Reading a minibinder's interface with lumazine synthase

The target is 6,7-dimethyl-8-ribityllumazine synthase from Chloroflexota, an enzyme of riboflavin biosynthesis. The site lies where the end of its last helix meets a strand and nearby loops, a surface rich in charged side chains. The binder is a helical protein of 63 residues.

Target sequence: MEFQRLSVKDHSKMRIGIIVSEFNETITSRLLEGARDALLEAGIRSENIDIKRVAGAYEIPQAALRMAKTGTWDALVALGCVIRGETSHYEIVAHESSRGITEAAMSTGIPISLGILTTENTEQALDRSGGIQGNKGAEASLAAVKMAILFQEIDID

Starting binder: SNLSKEEIIEQGYEYVAEEAKKLPKMSINAKLKVFKKFLKSKGAKLSRKEMRASFDILLDKLD

Predicted structure:
């Protein structure tokens, strides 16, 4: 029996928060669509999916930490896109956004899945946002649900 | 108090329901934390099976 089947009832009542950055909107809108569609197919009710927008990937951890502290969501999904440019600024944003999300998840105990693309170019980002490499937003959203289920099974004891 | 375990569990359902009314939205995890804290405060000790069953009932009541 799959682990999800033991928690089917919990899926329908789960609350999921999505934080999506506006920078590289062409990409992040595709990540968001994939994430939302995957959550609905997994049985999450549309009224239990909240979407919050931030300017860029650097802002995502700050929003995620604030949201995780509210007790409103069972899991969060971080969606963003950072494409390498000419300077080392890319590396700072990519590293700090990912590290900040990990810190927010570990400090609050709320699952926060990483759906921030960090790619060399736009083609790679398109490939991973509904292209030939799938949709990382969809993958991150399902990972968040699975982590929330795992945490509930651990915490019921 | 001289309440039975079953009576304490029933009080827990009402307690979490009232807490959920005060907050516009609560996650499943937040509801579980509040429920467990209430039961502990009343001295109720539930097995894993009892906790799973009672919490499932609680979630159905709050639907």
């Amino acid at each position: 029996m799959e682990f999800q089947r033991l928690s089917v009832k919990d899926h329908s009542k789960m609350r999921i928060g999505i934080i999506v950055s506006e920078f590289n909107e062409t990409i992040t809108s595709r990540l968001l669509e994939g994430a939302r569609d995957a959550l609905l197919e997994a049985g999450i009710r549309s009224e239990n999916i909240d979407i919050k927008r931030v300017a860029g990937a650097y802002e995502i951890p700050q929003a995620a930490l604030r949201m995780a502290k509210t007790g409103t969501w069972d899991a969060l999904v971080a969606l963003g896109c950072v494409i390498r440019g000419e300077t080392s600024h890319y590396e700072i944003v990519a590293h700090e956004s990912s590290r900040g999300i990990t810190e927010a998840a570990m400090s609050t105990g709320i699952p926060i899945s990483l759906g921030i693309l960090t790619t060399e170019n736009t083609e790679q980002a398109l490939d991973r946002s509904g292209g030939i490499q799938g949709n990382k937003g969809a993958e991150a959203s399902l990972a968040a649900v699975k982590m929330a289920i795992l945490f509930q099974e651990i915490d019921i004891d | 108090s001289n309440l039975s375990k079953e009576e304490i569990i029933e009080q827990g359902y009402e307690y979490v329901a009232e807490e959920a009314k005060k907050l516009p939205k609560m996650s499943i995890n937040a509801k579980l934390k509040v429920f467990k804290k209430f039961l502990k405060s009343k001295g109720a000790k539930l097995s894993r099976k009892e906790m799973r069953a009672s919490f499932d009932i609680l979630l159905d009541k709050l639907d």

Every structure and outcome here is a computational prediction, and none comes from a binding assay.

At the start, the binder's loop at K25 to S27 and the beginning of its second helix lie against target R15 and the stretch from G71 to D74. Its second and third helices meet the target's tail, D155 to D157. Each design edits the current lead, initially this starting binder, and is compared with it.

The first design, R48K, ranks about level with the start and is not kept. In the third helix, arginine forms a salt bridge with target D157. Lysine lacks that bridge but rests against target I156 and D157, apparently an even trade.

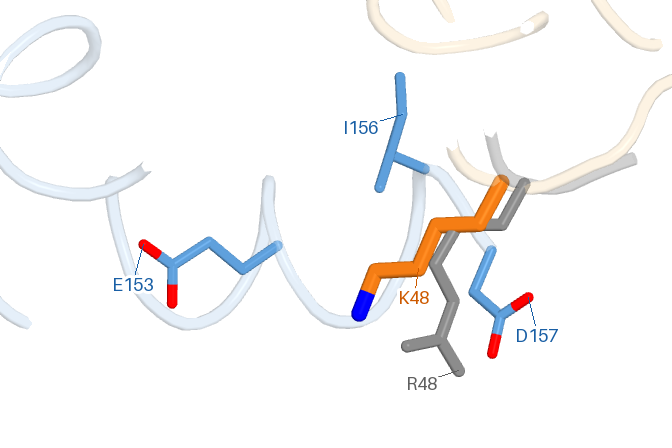
R48K near target E153, I156 and D157, with the old side chain gray, the new one orange and target residues blue, as in all the close-ups. These views use one predicted model apiece and draw its polar contacts as dashes; the text counts only contacts that most of the models share.

With M26F+A30Y+L32I+F55L, the modelled interface deteriorates sharply, and no reliable pose emerges. In the lead, binder L32 and F55 cover target I156, while M26 and A30 only graze the region around target G71. Reshaped hydrophobic packing or crowding by the new rings could be responsible.

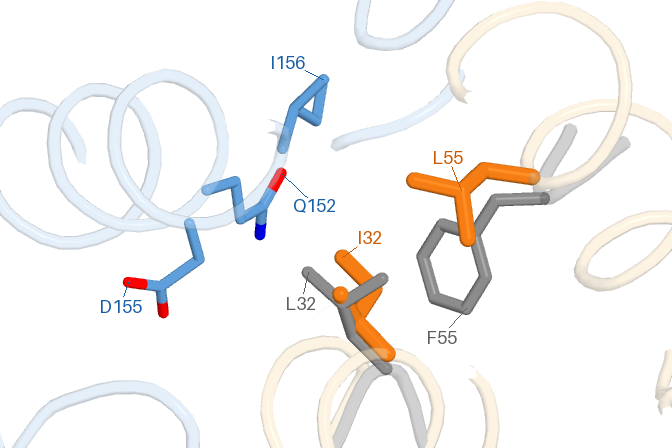
L32I and F55L beside target Q152, D155 and I156.

K36E+D63N ranks far lower, with no dependable placement. Binder K36 donates a hydrogen bond to the backbone of target D155, and binder D63 pairs with target R45. Glutamate probably fares poorly beside the acidic tail, and neutral asparagine cannot form a salt bridge.

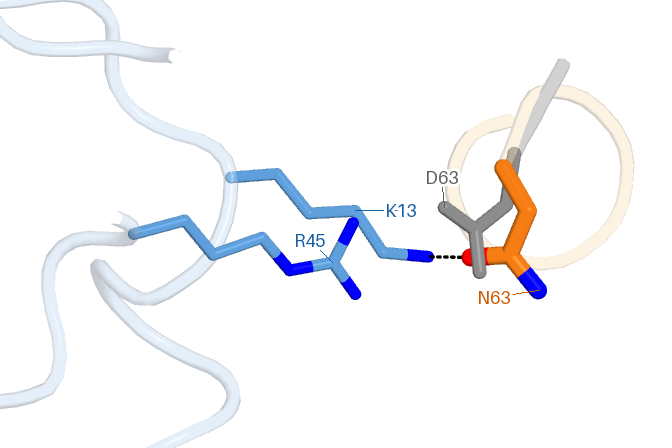
D63N with target K13 and R45.

S27M also ranks far lower and leaves the pose uncertain. The lead's loop serine hydrogen-bonds to the backbone of target G71 and nestles against W73 and D74. Methionine has no hydroxyl and likely needs more room.

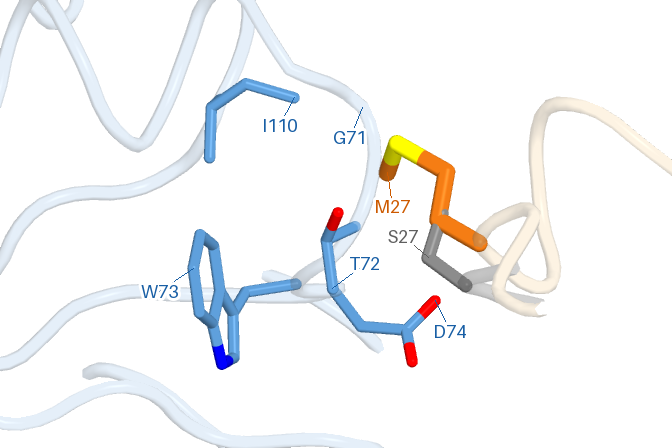
S27M among target G71, T72, W73, D74 and I110.

For S27D, the modelled interface again deteriorates badly, without a settled pose. Aspartate is polar, but it cannot donate serine's hydrogen bond and would bring negative charge near target D74. Both substitutions suggest a need for a small, neutral donor.

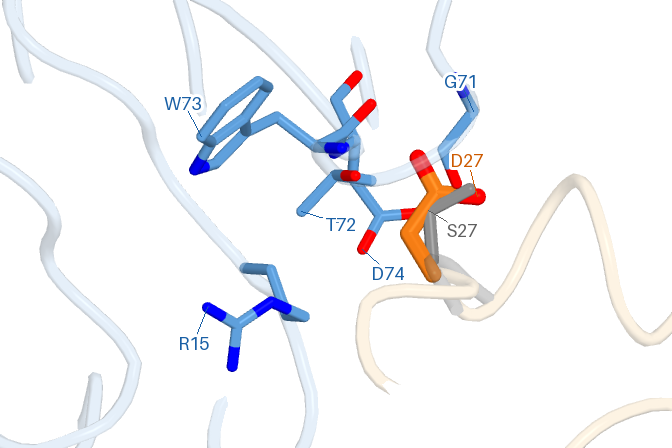
S27D, overlaid on the earlier design's pose, with target R15 and G71 to D74.

L32V+R52D drops far down the ranking and cannot be placed reliably. Valine shortens a side chain that reaches target D155 and I156. Binder R52 bridges target D10 and E153, so aspartate there plausibly turns attraction into repulsion.

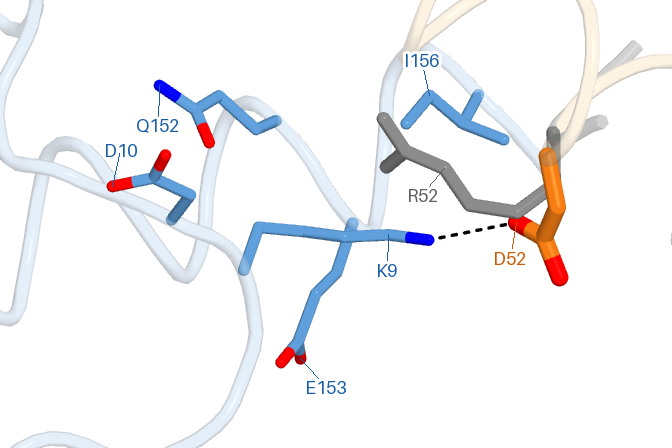
R52D near target K9, D10, Q152, E153 and I156.

M51L+R52T+L59I+D63N ranks lower, and the pose shifts. Leucine at 51 still meets target I156, but threonine at 52 gives up the salt bridges and touches target L6 instead. I59 loses steady contact with target K13, and N63 no longer pairs with target R45. Gains around target G71 and D74 seem not to offset the lost charge pairs. The starting binder remains the lead.

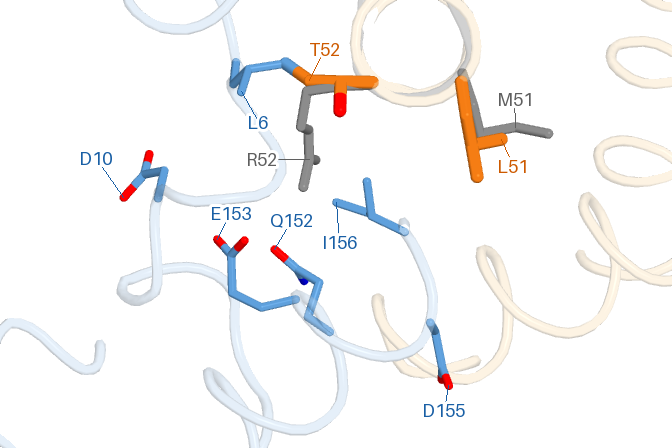
R52T and M51L with target L6, D10, Q152, E153, D155 and I156.

With I28V+N29R+R48K+D56S, the modelled interface improves, and this becomes the current lead. Early in the second helix, V28 keeps isoleucine's packing on target K13 and M14, and both 28 and 29 keep their backbone hydrogen bonds to target D74. R29 also reaches target I110 and the backbone of G109. K48 bridges target D157 this time, and S56 removes a negative charge near target D10. The added reach and reduced repulsion may both help, though neither is tested alone.

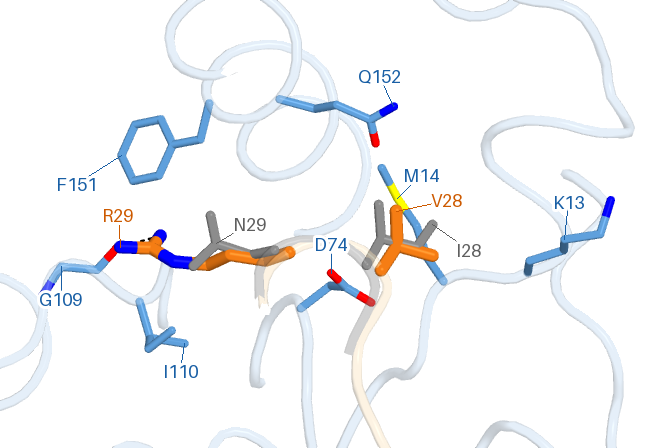
I28V and N29R with target K13, M14, D74, G109, I110, F151 and Q152.

M51Q+F55M+S56E+L59N ranks far below the new lead, with no trustworthy pose. It alters both M51 and F55, which pack against target I156, and makes position 59, near target K13, polar. It also restores an acid near target D10. Poorer hydrophobic cover and renewed repulsion are plausible causes.

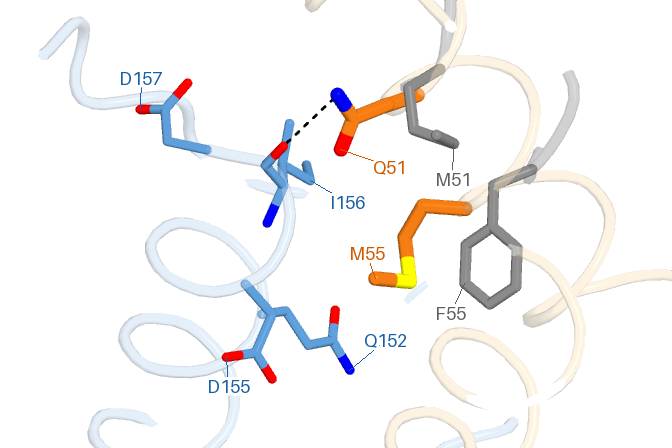
M51Q and F55M beside target Q152, D155, I156 and D157.

The modelled interface deteriorates steeply with L32Q+L59I, and the binder finds no clear position. Binder L59 only brushes target K13, whereas L32 sits against target D155 and I156. That makes the polar glutamine the likelier culprit, though leucine may also support the binder's own fold.

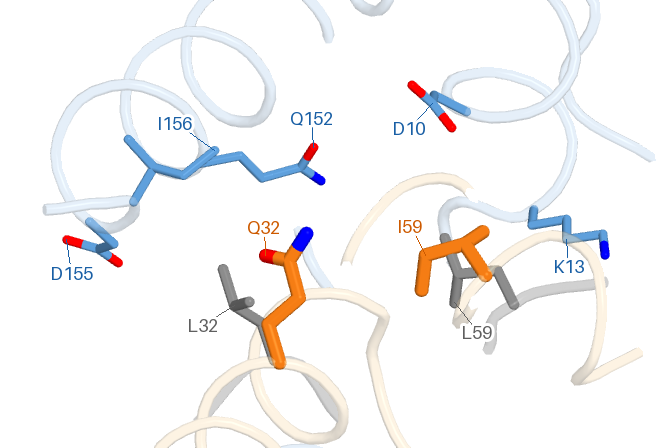
L59I and L32Q with target D10, K13, Q152, D155 and I156.

K25E+D63Y ranks much lower and yields no reliable pose. Glutamate might seem a better neighbor for target R15, but the lead's K25 packs against that arginine and forms a salt bridge with target D50. The edits would remove both this bridge and the one from binder D63 to target R45.

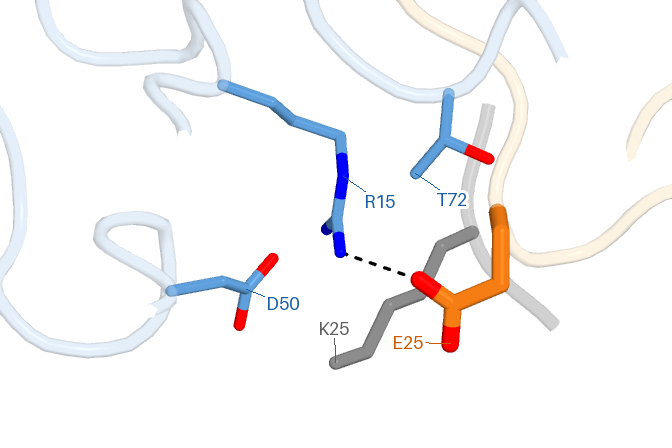
K25E near target R15, D50 and T72.

R29K+F55I+D60W+D63W likewise falls far behind, its pose unresolved. Binder D60 pairs with target K9 and K13, and D63 with target R45, so bulky tryptophans probably suit this basic patch poorly. The other edits may disturb packing on target I110 and I156.

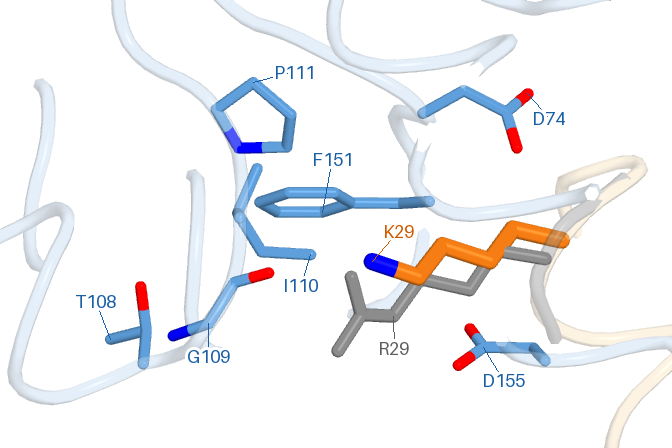
R29K, overlaid on the earlier design's pose, with target D74, T108 to P111, F151 and D155.

A30S+K48H ranks far lower too. Serine gains a hydrogen bond to the backbone of target G71, while histidine trades the salt bridge with target D157 for a hydrogen bond. Elsewhere, binder V28, R29 and F55 lose their packing on target M14, I110 and I156, respectively. That wider loosening may outweigh the new bond.

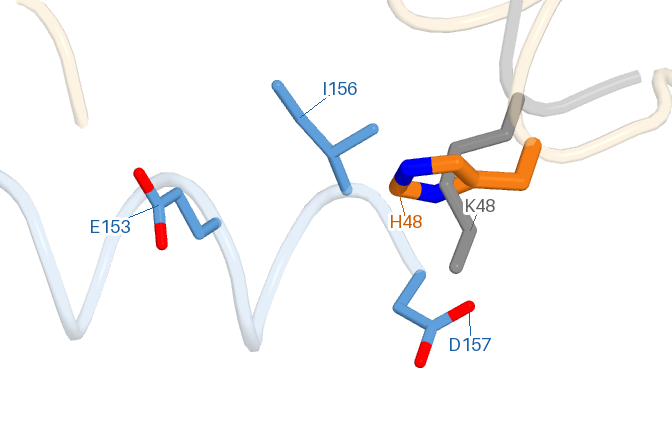
K48H with target E153, I156 and D157.

A20V+R29N ranks higher and takes over as the current lead. Position 20, in the first helix, makes no steady target contact either way. The restored asparagine at 29 leaves target G109 and I110, keeps its backbone bond to D74, and hydrogen-bonds to Q152 and the backbone of A148. Binder K25 gains a backbone bond to target R15, though F55 comes away from target I156. A compact amide appears to fit well, but the starting N29 lacked these extra bonds, so its surroundings probably matter.

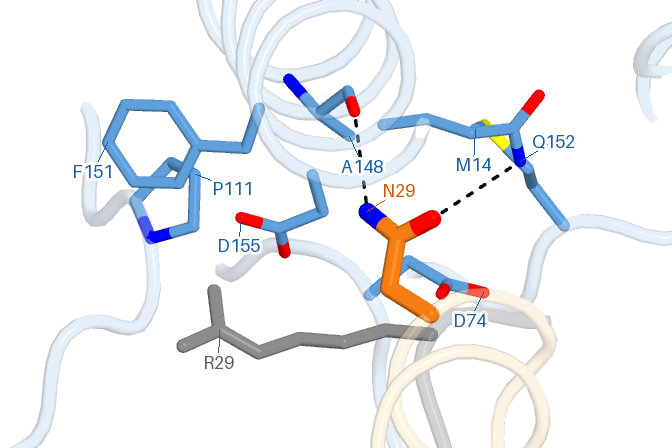
R29N among target M14, D74, P111, A148, F151, Q152 and D155.

S47T leaves the ranking essentially unchanged and is not carried forward. Neither side chain at this binder loop position makes steady contact with the target.

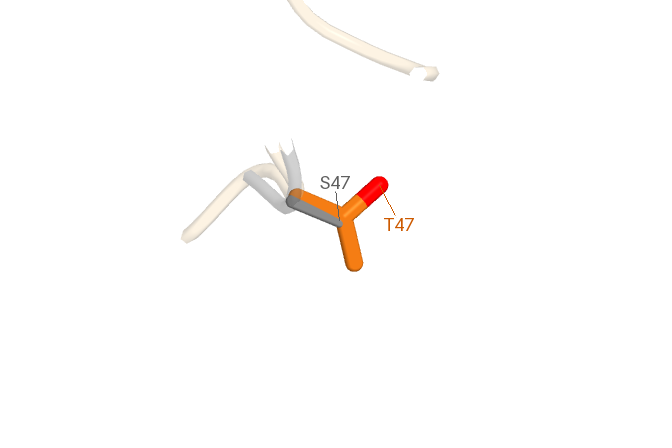
S47T, with no target residue close enough to be drawn.

The modelled interface improves with A30L, which becomes the current lead. Alanine hardly reaches target G71, while leucine packs against it. Glycine leaves its backbone exposed, and covering it seems worth more than the hydrogen bond that binder S27 loses to target D74.

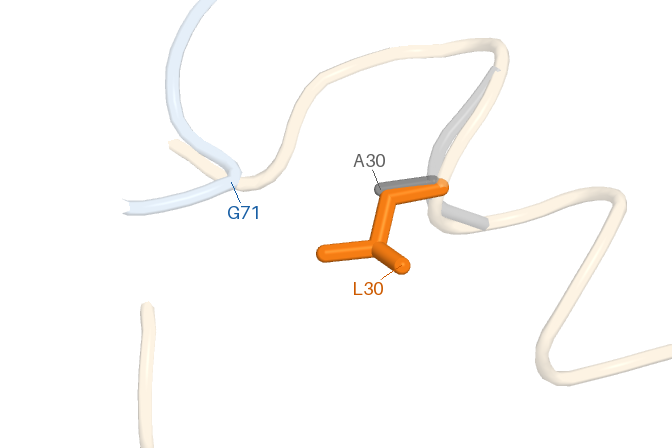
A30L against target G71.

V28P+L30N+K48R+R52K ranks lower. Proline still packs on target K13 and M14 but, having no backbone NH, loses the hydrogen bond to D74. N30 bonds to target G71, and R48 bridges target E153 and D157, while K52 gives up its position's bridge to E153. Binder L32 also slips off target I156. The losses apparently outweigh the new polar contacts.

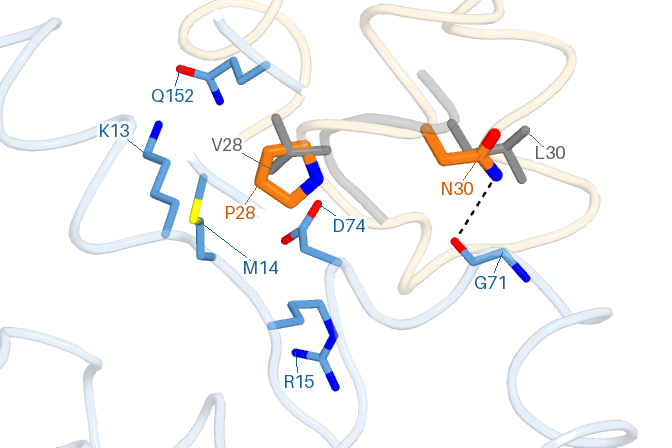
V28P and L30N with target K13, M14, R15, G71, D74 and Q152.

With M26N, the modelled interface deteriorates greatly. Both side chains only skim target R15, G71 and T72, so direct contacts do not explain the drop. Binder S27 gains a backbone bond to target T72, but N29 loses its bonds to target A148 and Q152. Methionine may help hold the loop in shape.

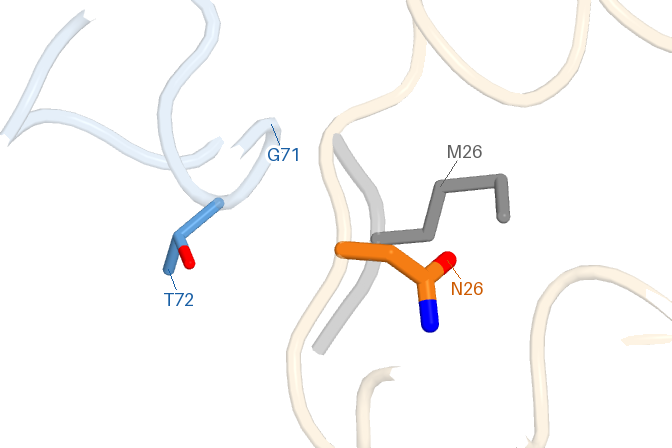
M26N beside target G71 and T72.

The best design overall is the lead produced by A30L. It carries A20V+I28V+A30L+R48K+D56S, with position 29 back at asparagine. It ranks far higher than the start, and its interface is predicted with confidence.

Final binder: SNLSKEEIIEQGYEYVAEEVKKLPKMSVNLKLKVFKKFLKSKGAKLSKKEMRASFSILLDKLD

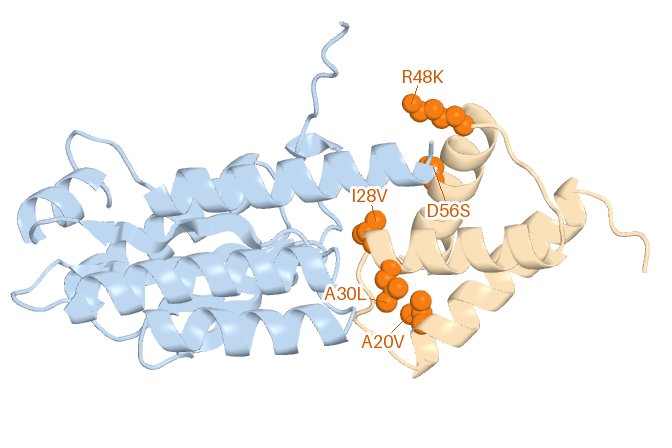
The final complex, with the target pale blue, the binder pale orange and side chains that differ from the start as orange spheres.

The predictions favor a binder that fits closely along target G71 to D74. That means a small hydrogen-bond donor at binder position 27, free backbone NH groups at 28 and 29, asparagine at 29 reaching target A148 and Q152, and leucine at 30 covering target G71. Methionine at 26 is worth keeping despite its slight contact.

Mostly from grouped edits, they also favor hydrophobic L32 and M51 against target I156, positive side chains at binder 36, 48 and 52 facing the acidic tail, and acids at binder 60 and 63 facing target K13 and R45. They disfavor methionine or aspartate at 27 and asparagine at 26. Less certainly, they argue against proline at 28, an acid at 56 near target D10, and reversing the binder's charges at 25, 36 or 52.